The starting design is a 118-residue nanobody set against a mostly helical, tryptophan-rich surface of its target, a phage tail assembly chaperone from Rhizobium.

Target: MPEEAEPQGWDGYLWRAWNALKFDRNYPGMGGETPISYTAYARYADDHGIRGEEFEFFLKMMQAIDDEWLSWRAEQRRREEEASKNRRNA

Starting nanobody: QVQLQESGGGLVQAGGSLRLSCAASAADVLVAVMGWYRQAPGKERAAAAAAVGDLTYTAADSVKGRFTISRDNAKNTVYLQMNSLKPEDTAVYYCAAWVIGRGTADYWGQGTQVTVSS

Every structure and outcome here comes from computation, not from an experiment. Numbering runs sequentially along each chain, and residues are the nanobody's unless marked as the target's.

V33, Y37, A50 and Y57 surround target W10, and Y37 hydrogen-bonds to target D11. In CDR1, L30 rests against target E68, W69 and W72. In CDR2, V52 and L55 cover target K60, M61, A64 and I65, while CDR3 reaches target L14, W15, W18 and W69. Each variant is built on the best design so far, called the template.

## Variant 1

What do the conservative CDR3 swaps I100L and D106E do?

Result: Predicted affinity is essentially unchanged, and the template stays. Leucine meets target W18 and W69 as isoleucine does. D106 only grazes target W15, while E106 sits near the similarly negative target D11.

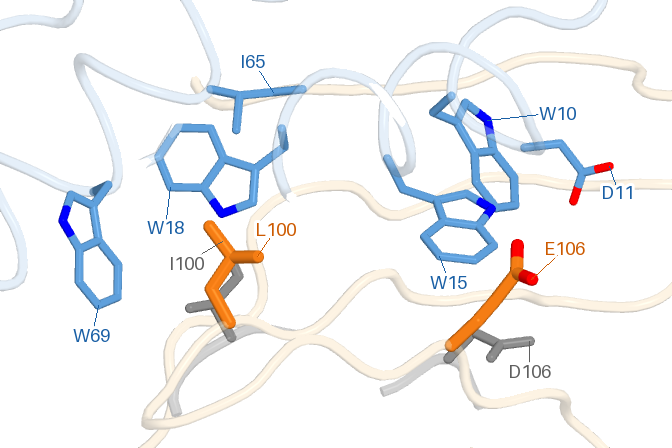
I100L and D106E near target D11, W15, W18 and W69, with old side chains gray, new ones orange and target residues blue. Dashes in these pictures mark polar contacts in a single prediction; the text goes by what most predictions agree on, which may be fewer bonds.

## Variant 2

How does CDR1 respond to D28E and L30V?

Result: This variant is a poorer predicted binder. In the template, D28 skims target W72 and R79, while L30 lies against target E68, W69 and W72. Valine may be too short there, but the variant cannot be placed reliably.

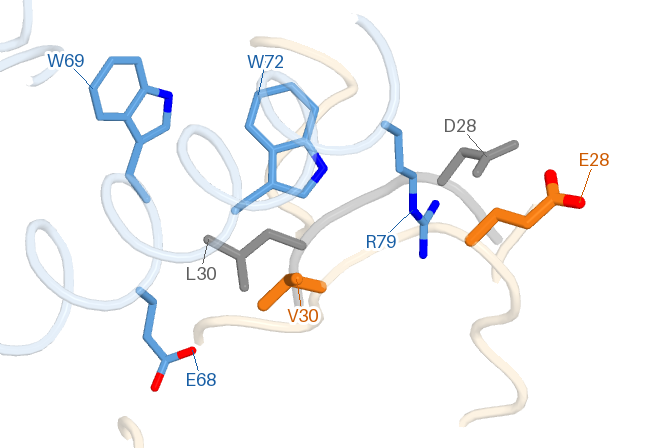
L30V and D28E beside target E68, W69, W72 and R79.

## Variant 3

What if CDR3 takes W98M and T104D?

Result: The pair is predicted to boost binding and enters the template. Methionine keeps tryptophan's contacts with target L14, W15 and I65 and adds target W18. Aspartate stays against target W15 and gains a salt bridge to target K22. Flexible hydrophobic packing and charge pairing may both contribute.

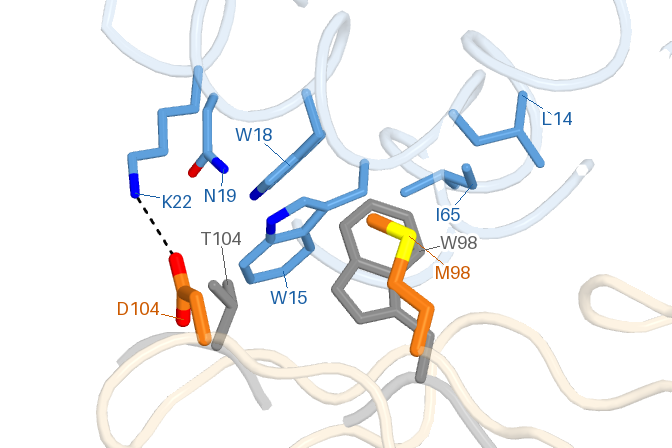
W98M and T104D among target L14, W15, W18, K22 and I65.

## Variant 4

Where do L30H and D104G lead?

Result: Predicted affinity decreases sharply, and no dependable pose emerges. Glycine cannot form the salt bridge to target K22, and histidine is more polar than the leucine beside target W69 and W72. Either could be responsible.

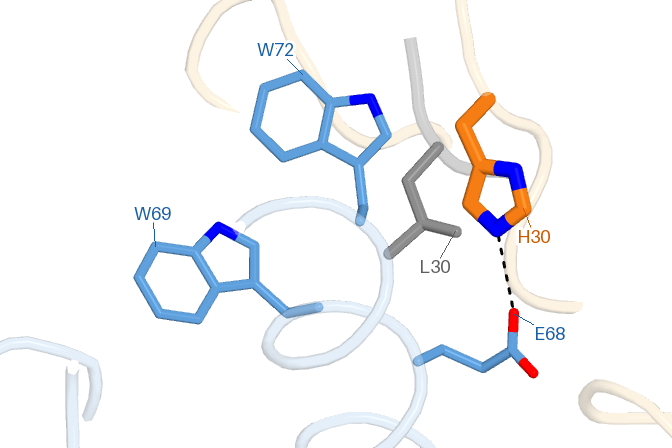
L30H with target E68, W69 and W72.

## Variant 5

What happens with V99R and D104E in CDR3?

Result: The calculation disfavors them. Arginine, like valine, hardly reaches target W15. Glutamate keeps the bridge to target K22 and adds contact with target W18, while A47 leaves target Q8. These contacts do not readily explain the decline.

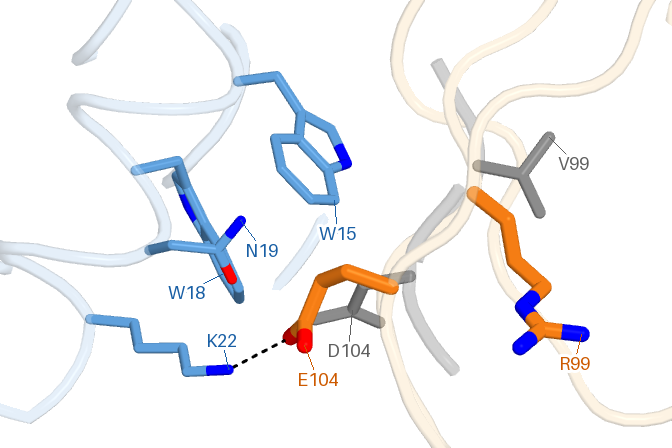
D104E and V99R near target W15, W18 and K22.

## Variant 6

How do L30I and D104S fare?

Result: They are predicted to diminish binding. Isoleucine retains leucine's partners, and serine still touches target W15 but gives up the bridge to target K22. That loss may matter, even though D28 gains a bridge to target R79.

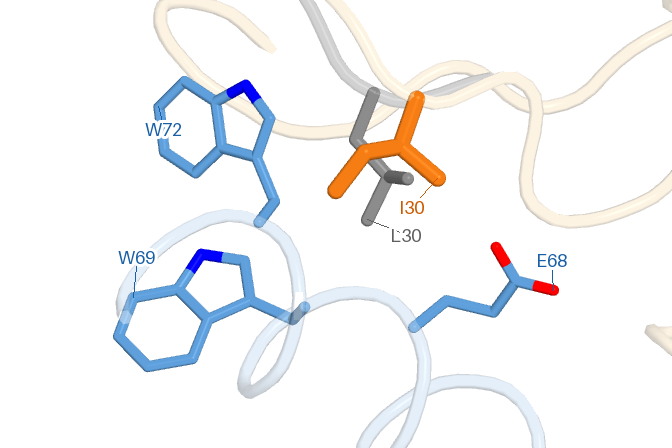
L30I beside target E68, W69 and W72.

## Variant 7

What about V52L in CDR2 with D104I in CDR3?

Result: This is a far poorer predicted binder, with an uncertain pose. Isoleucine cannot pair with the charge of target K22, and leucine may fit badly where valine nestles against target M61, A64 and I65.

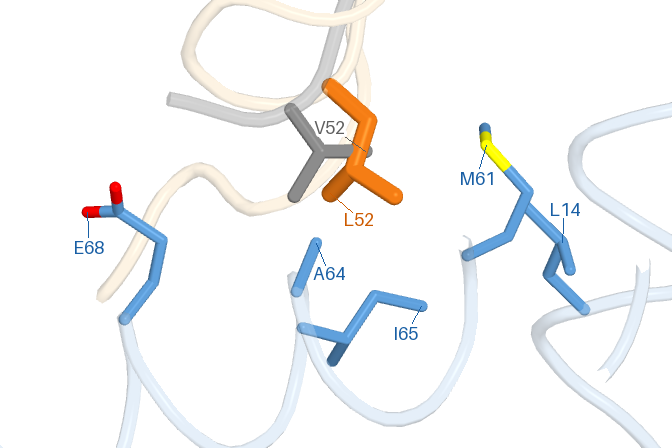
V52L amid target M61, A64 and I65.

## Variant 8

What follows from V33I and D106L?

Result: The calculation shows no real preference, so neither is kept. Residue 33 trades target W10 for target L14, retaining target I65. L106 touches target D11 and W15 and removes a like-charge pairing, with no net benefit for the variant.

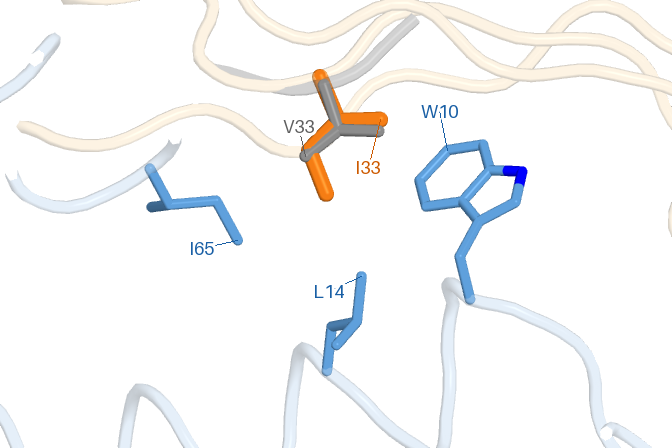
V33I with target W10, L14 and I65.

## Variant 9

How does the interface take L30A with G53L?

Result: The pair is strongly disfavored by the calculation. Alanine loses target W69 and W72, while L53 merely brushes target A64 and E68, adding little over glycine. Uncovering those tryptophans is a plausible cost.

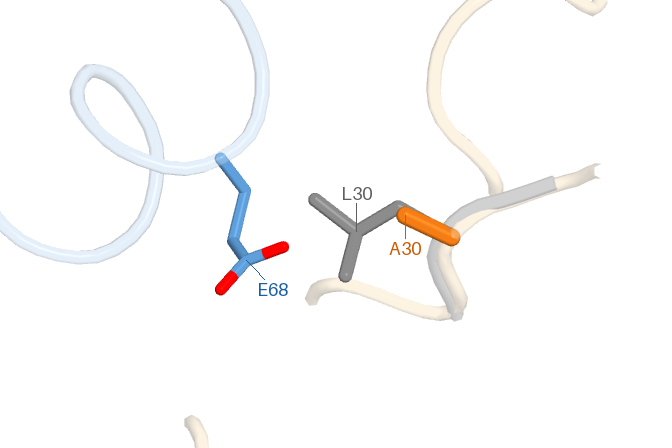
L30A near target E68, with the old binder overlaid on the new pose.

## Variant 10

What do L30R and T58S bring?

Result: Predicted affinity holds about level, and the template stands. Arginine leaves target W69 but keeps target W72, forms a salt bridge with target E68 and hydrogen-bonds to target S71. Polar gains may offset lost packing. Residue 58 has no lasting target contact either way.

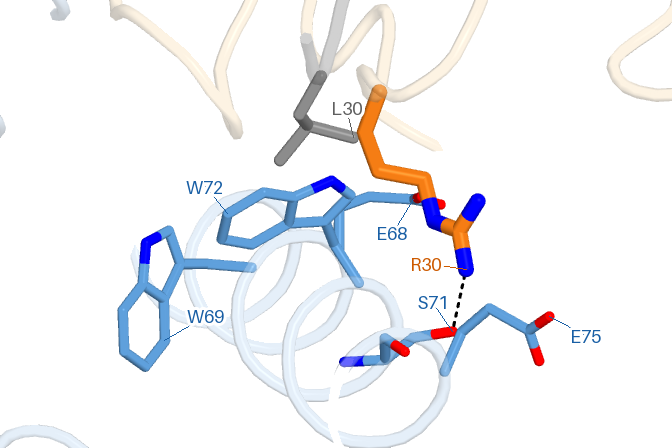
L30R among target E68, W69, S71 and W72.

## Variant 11

What comes of combining V33Y and I100V?

Result: They are predicted to diminish binding greatly. V100 still meets target W18 and W69. Y33 keeps target W10 but exchanges target I65 for target D11, and contacts around target W10 rearrange, perhaps because the added ring crowds it.

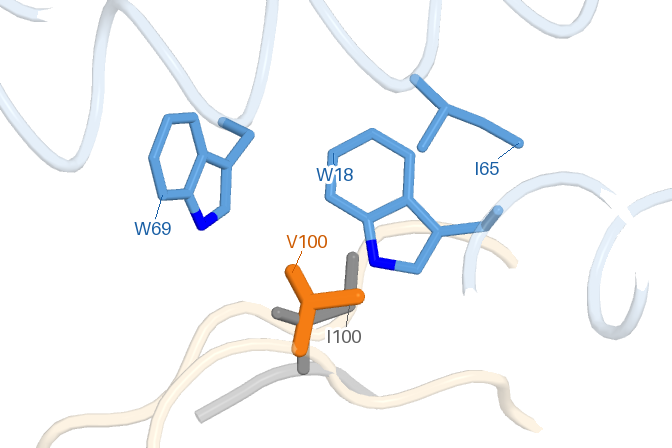
I100V near target W18, I65 and W69.

## Variant 12

What is the effect of A32I in CDR1 and T56P in CDR2?

Result: Predicted affinity increases, and both swaps join the template. Isoleucine settles against target I65, which alanine scarcely reaches, and M98 gains target W10 and D11 while losing target W18. Residue 56 makes no steady contact before or after, though proline might stiffen its loop. Their contributions cannot be separated.

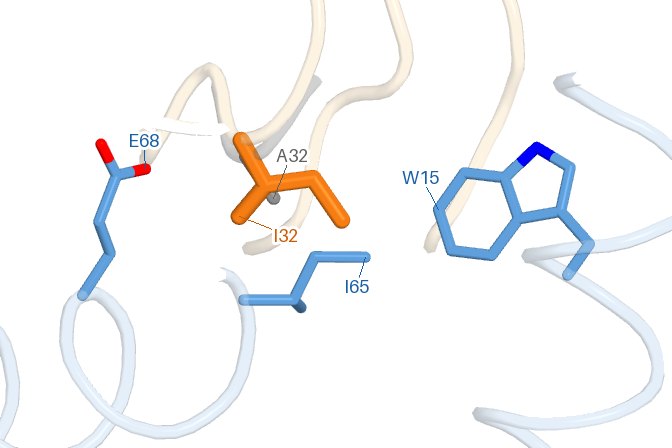
A32I with target W15, I65 and E68.

## Variant 13

How do L30W and V99I compare with the template?

Result: They make a much poorer predicted binder. W30 hydrogen-bonds to target E68 and meets target S71, W72 and E75, but leaves target W69. Residue 99 loses its faint touch on target W15. The pose shifts and M98 loses target W10 and L14, suggesting that the bulky ring displaces the nanobody.

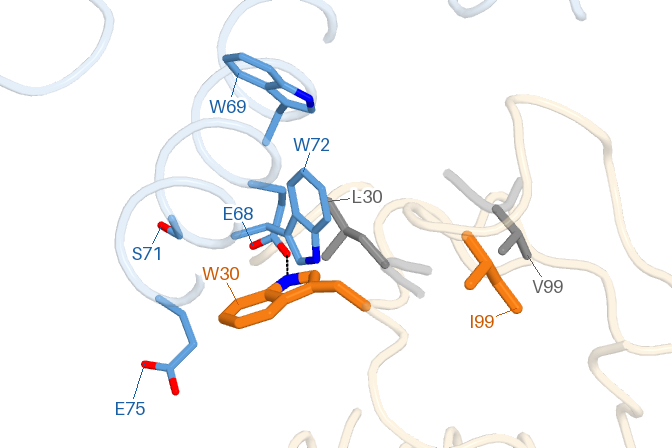
L30W and V99I with target E68, W69, S71, W72 and E75.

## Variant 14

What do two glutamates, G35E and V52E, do?

Result: Predicted affinity decreases steeply, leaving no trustworthy pose. In the template, G35 lies just beside target W10, and V52 contacts target M61 and I65. Burying charges in such nonpolar surroundings is probably costly.

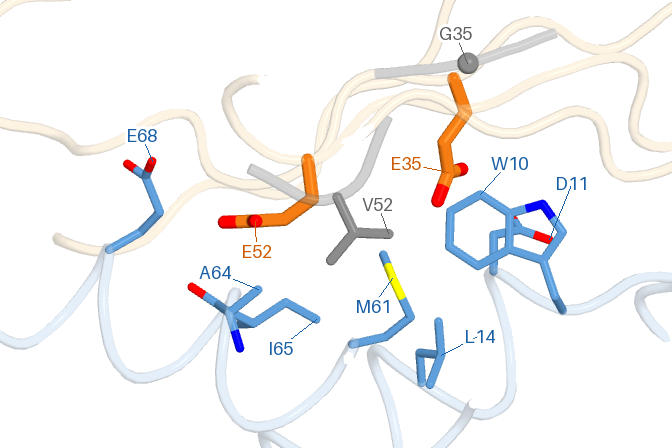
V52E and G35E with target W10, D11, M61 and I65.

## Variant 15

Where do A50Y and D106M take the design?

Result: This variant is disfavored by the calculation. Y50 keeps target W10 and adds target L14. M106 touches target W10, D11 and W15 but lacks aspartate's hydrogen bond to the last. M98 and I100 each lose some partners, so the larger side chains may disturb neighboring packing.

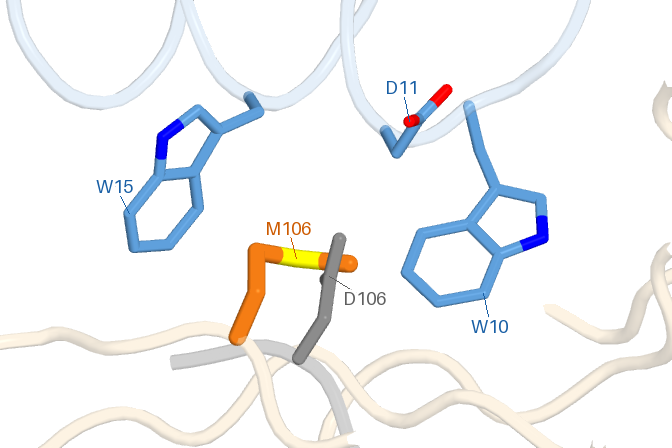
D106M beside target W10, D11 and W15.

## Variant 16

What about two isoleucines, V31I and T58I?

Result: The variant is a better predicted binder and becomes the template. Residue 31 still only grazes target E68, and residue 58 still has no steady partner. Elsewhere, I100 gains target W72 and D106 loses packing against target W15. The swapped residues' own contacts do not explain the gain.

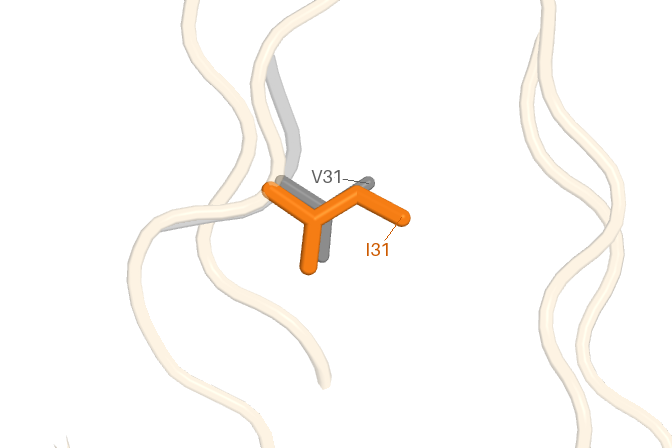
V31I, with no target residue near enough to draw.

## Variant 17

How does CDR2 respond to A50I and V52Y?

Result: The calculation heavily disfavors the pair. Residue 50 loses target W10, while Y52 adds target L14 to valine's partners. The nanobody shifts, breaking hydrogen bonds from W36 and Y37 to target W10 and from Y37 to target D11. Extra bulk may pry the framework away.

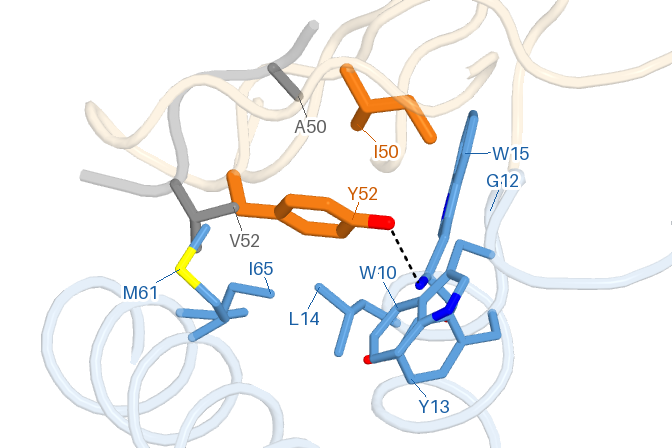
V52Y and A50I among target W10, L14, M61 and I65.

## Variant 18

What happens when CDR3 carries M98K and I100L?

Result: Predicted affinity decreases greatly, and the pose moves. Lysine keeps only target W15, losing target W10, D11 and L14, while L100 loses target W72. Since I100L is tolerated in variant 1, a charge in methionine's largely hydrophobic site is the likelier cause.

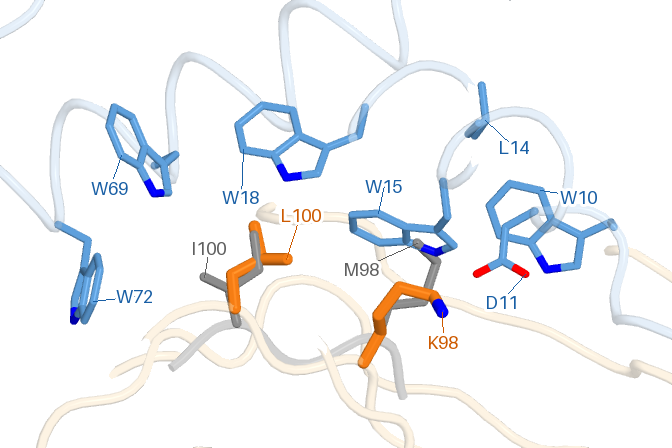
I100L and M98K with target W10, L14, W15, W18, W69 and W72.

## What this target wants

The best design is variant 16, a far better predicted binder than the start, carrying V31I, A32I, T56P, T58I, W98M and T104D.

Final nanobody: QVQLQESGGGLVQAGGSLRLSCAASAADVLIIVMGWYRQAPGKERAAAAAAVGDLPYIAADSVKGRFTISRDNAKNTVYLQMNSLKPEDTAVYYCAAMVIGRGDADYWGQGTQVTVSS

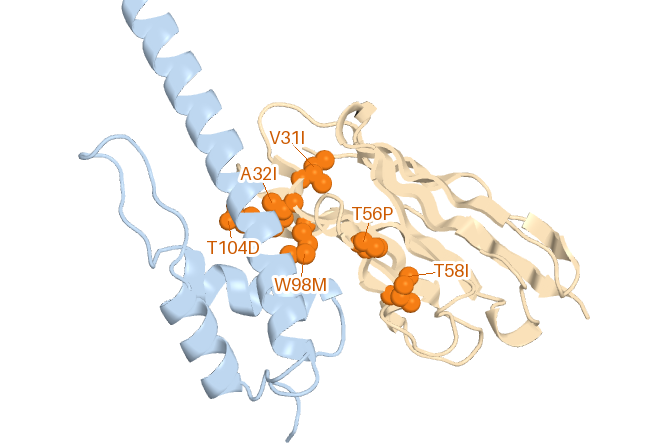
The whole final complex, target pale blue and binder pale orange, with side chains changed from the start as orange spheres.

The predictions favor aliphatic side chains and methionine against the target's tryptophans and hydrophobic helix faces. L30 and I100 cover target W69 and W72, while I32, V33 and V52 meet target I65, and M98 lies against target W10, L14 and W15. Target W10 is held by small residues such as A50 and A96, the rings of Y37 and Y57, and framework hydrogen bonds.

Charge appears to suit sites with an opposite partner: D104 pairs with target K22, and arginine at 30 is tolerated beside target E68. Because swaps come in pairs, single-position lessons remain inferences. Still, the predictions disfavor variants that replace D104, shrink L30 or give it a ring, add aromatic bulk at 33, 50 or 52, or put charge at 35, 52 or 98.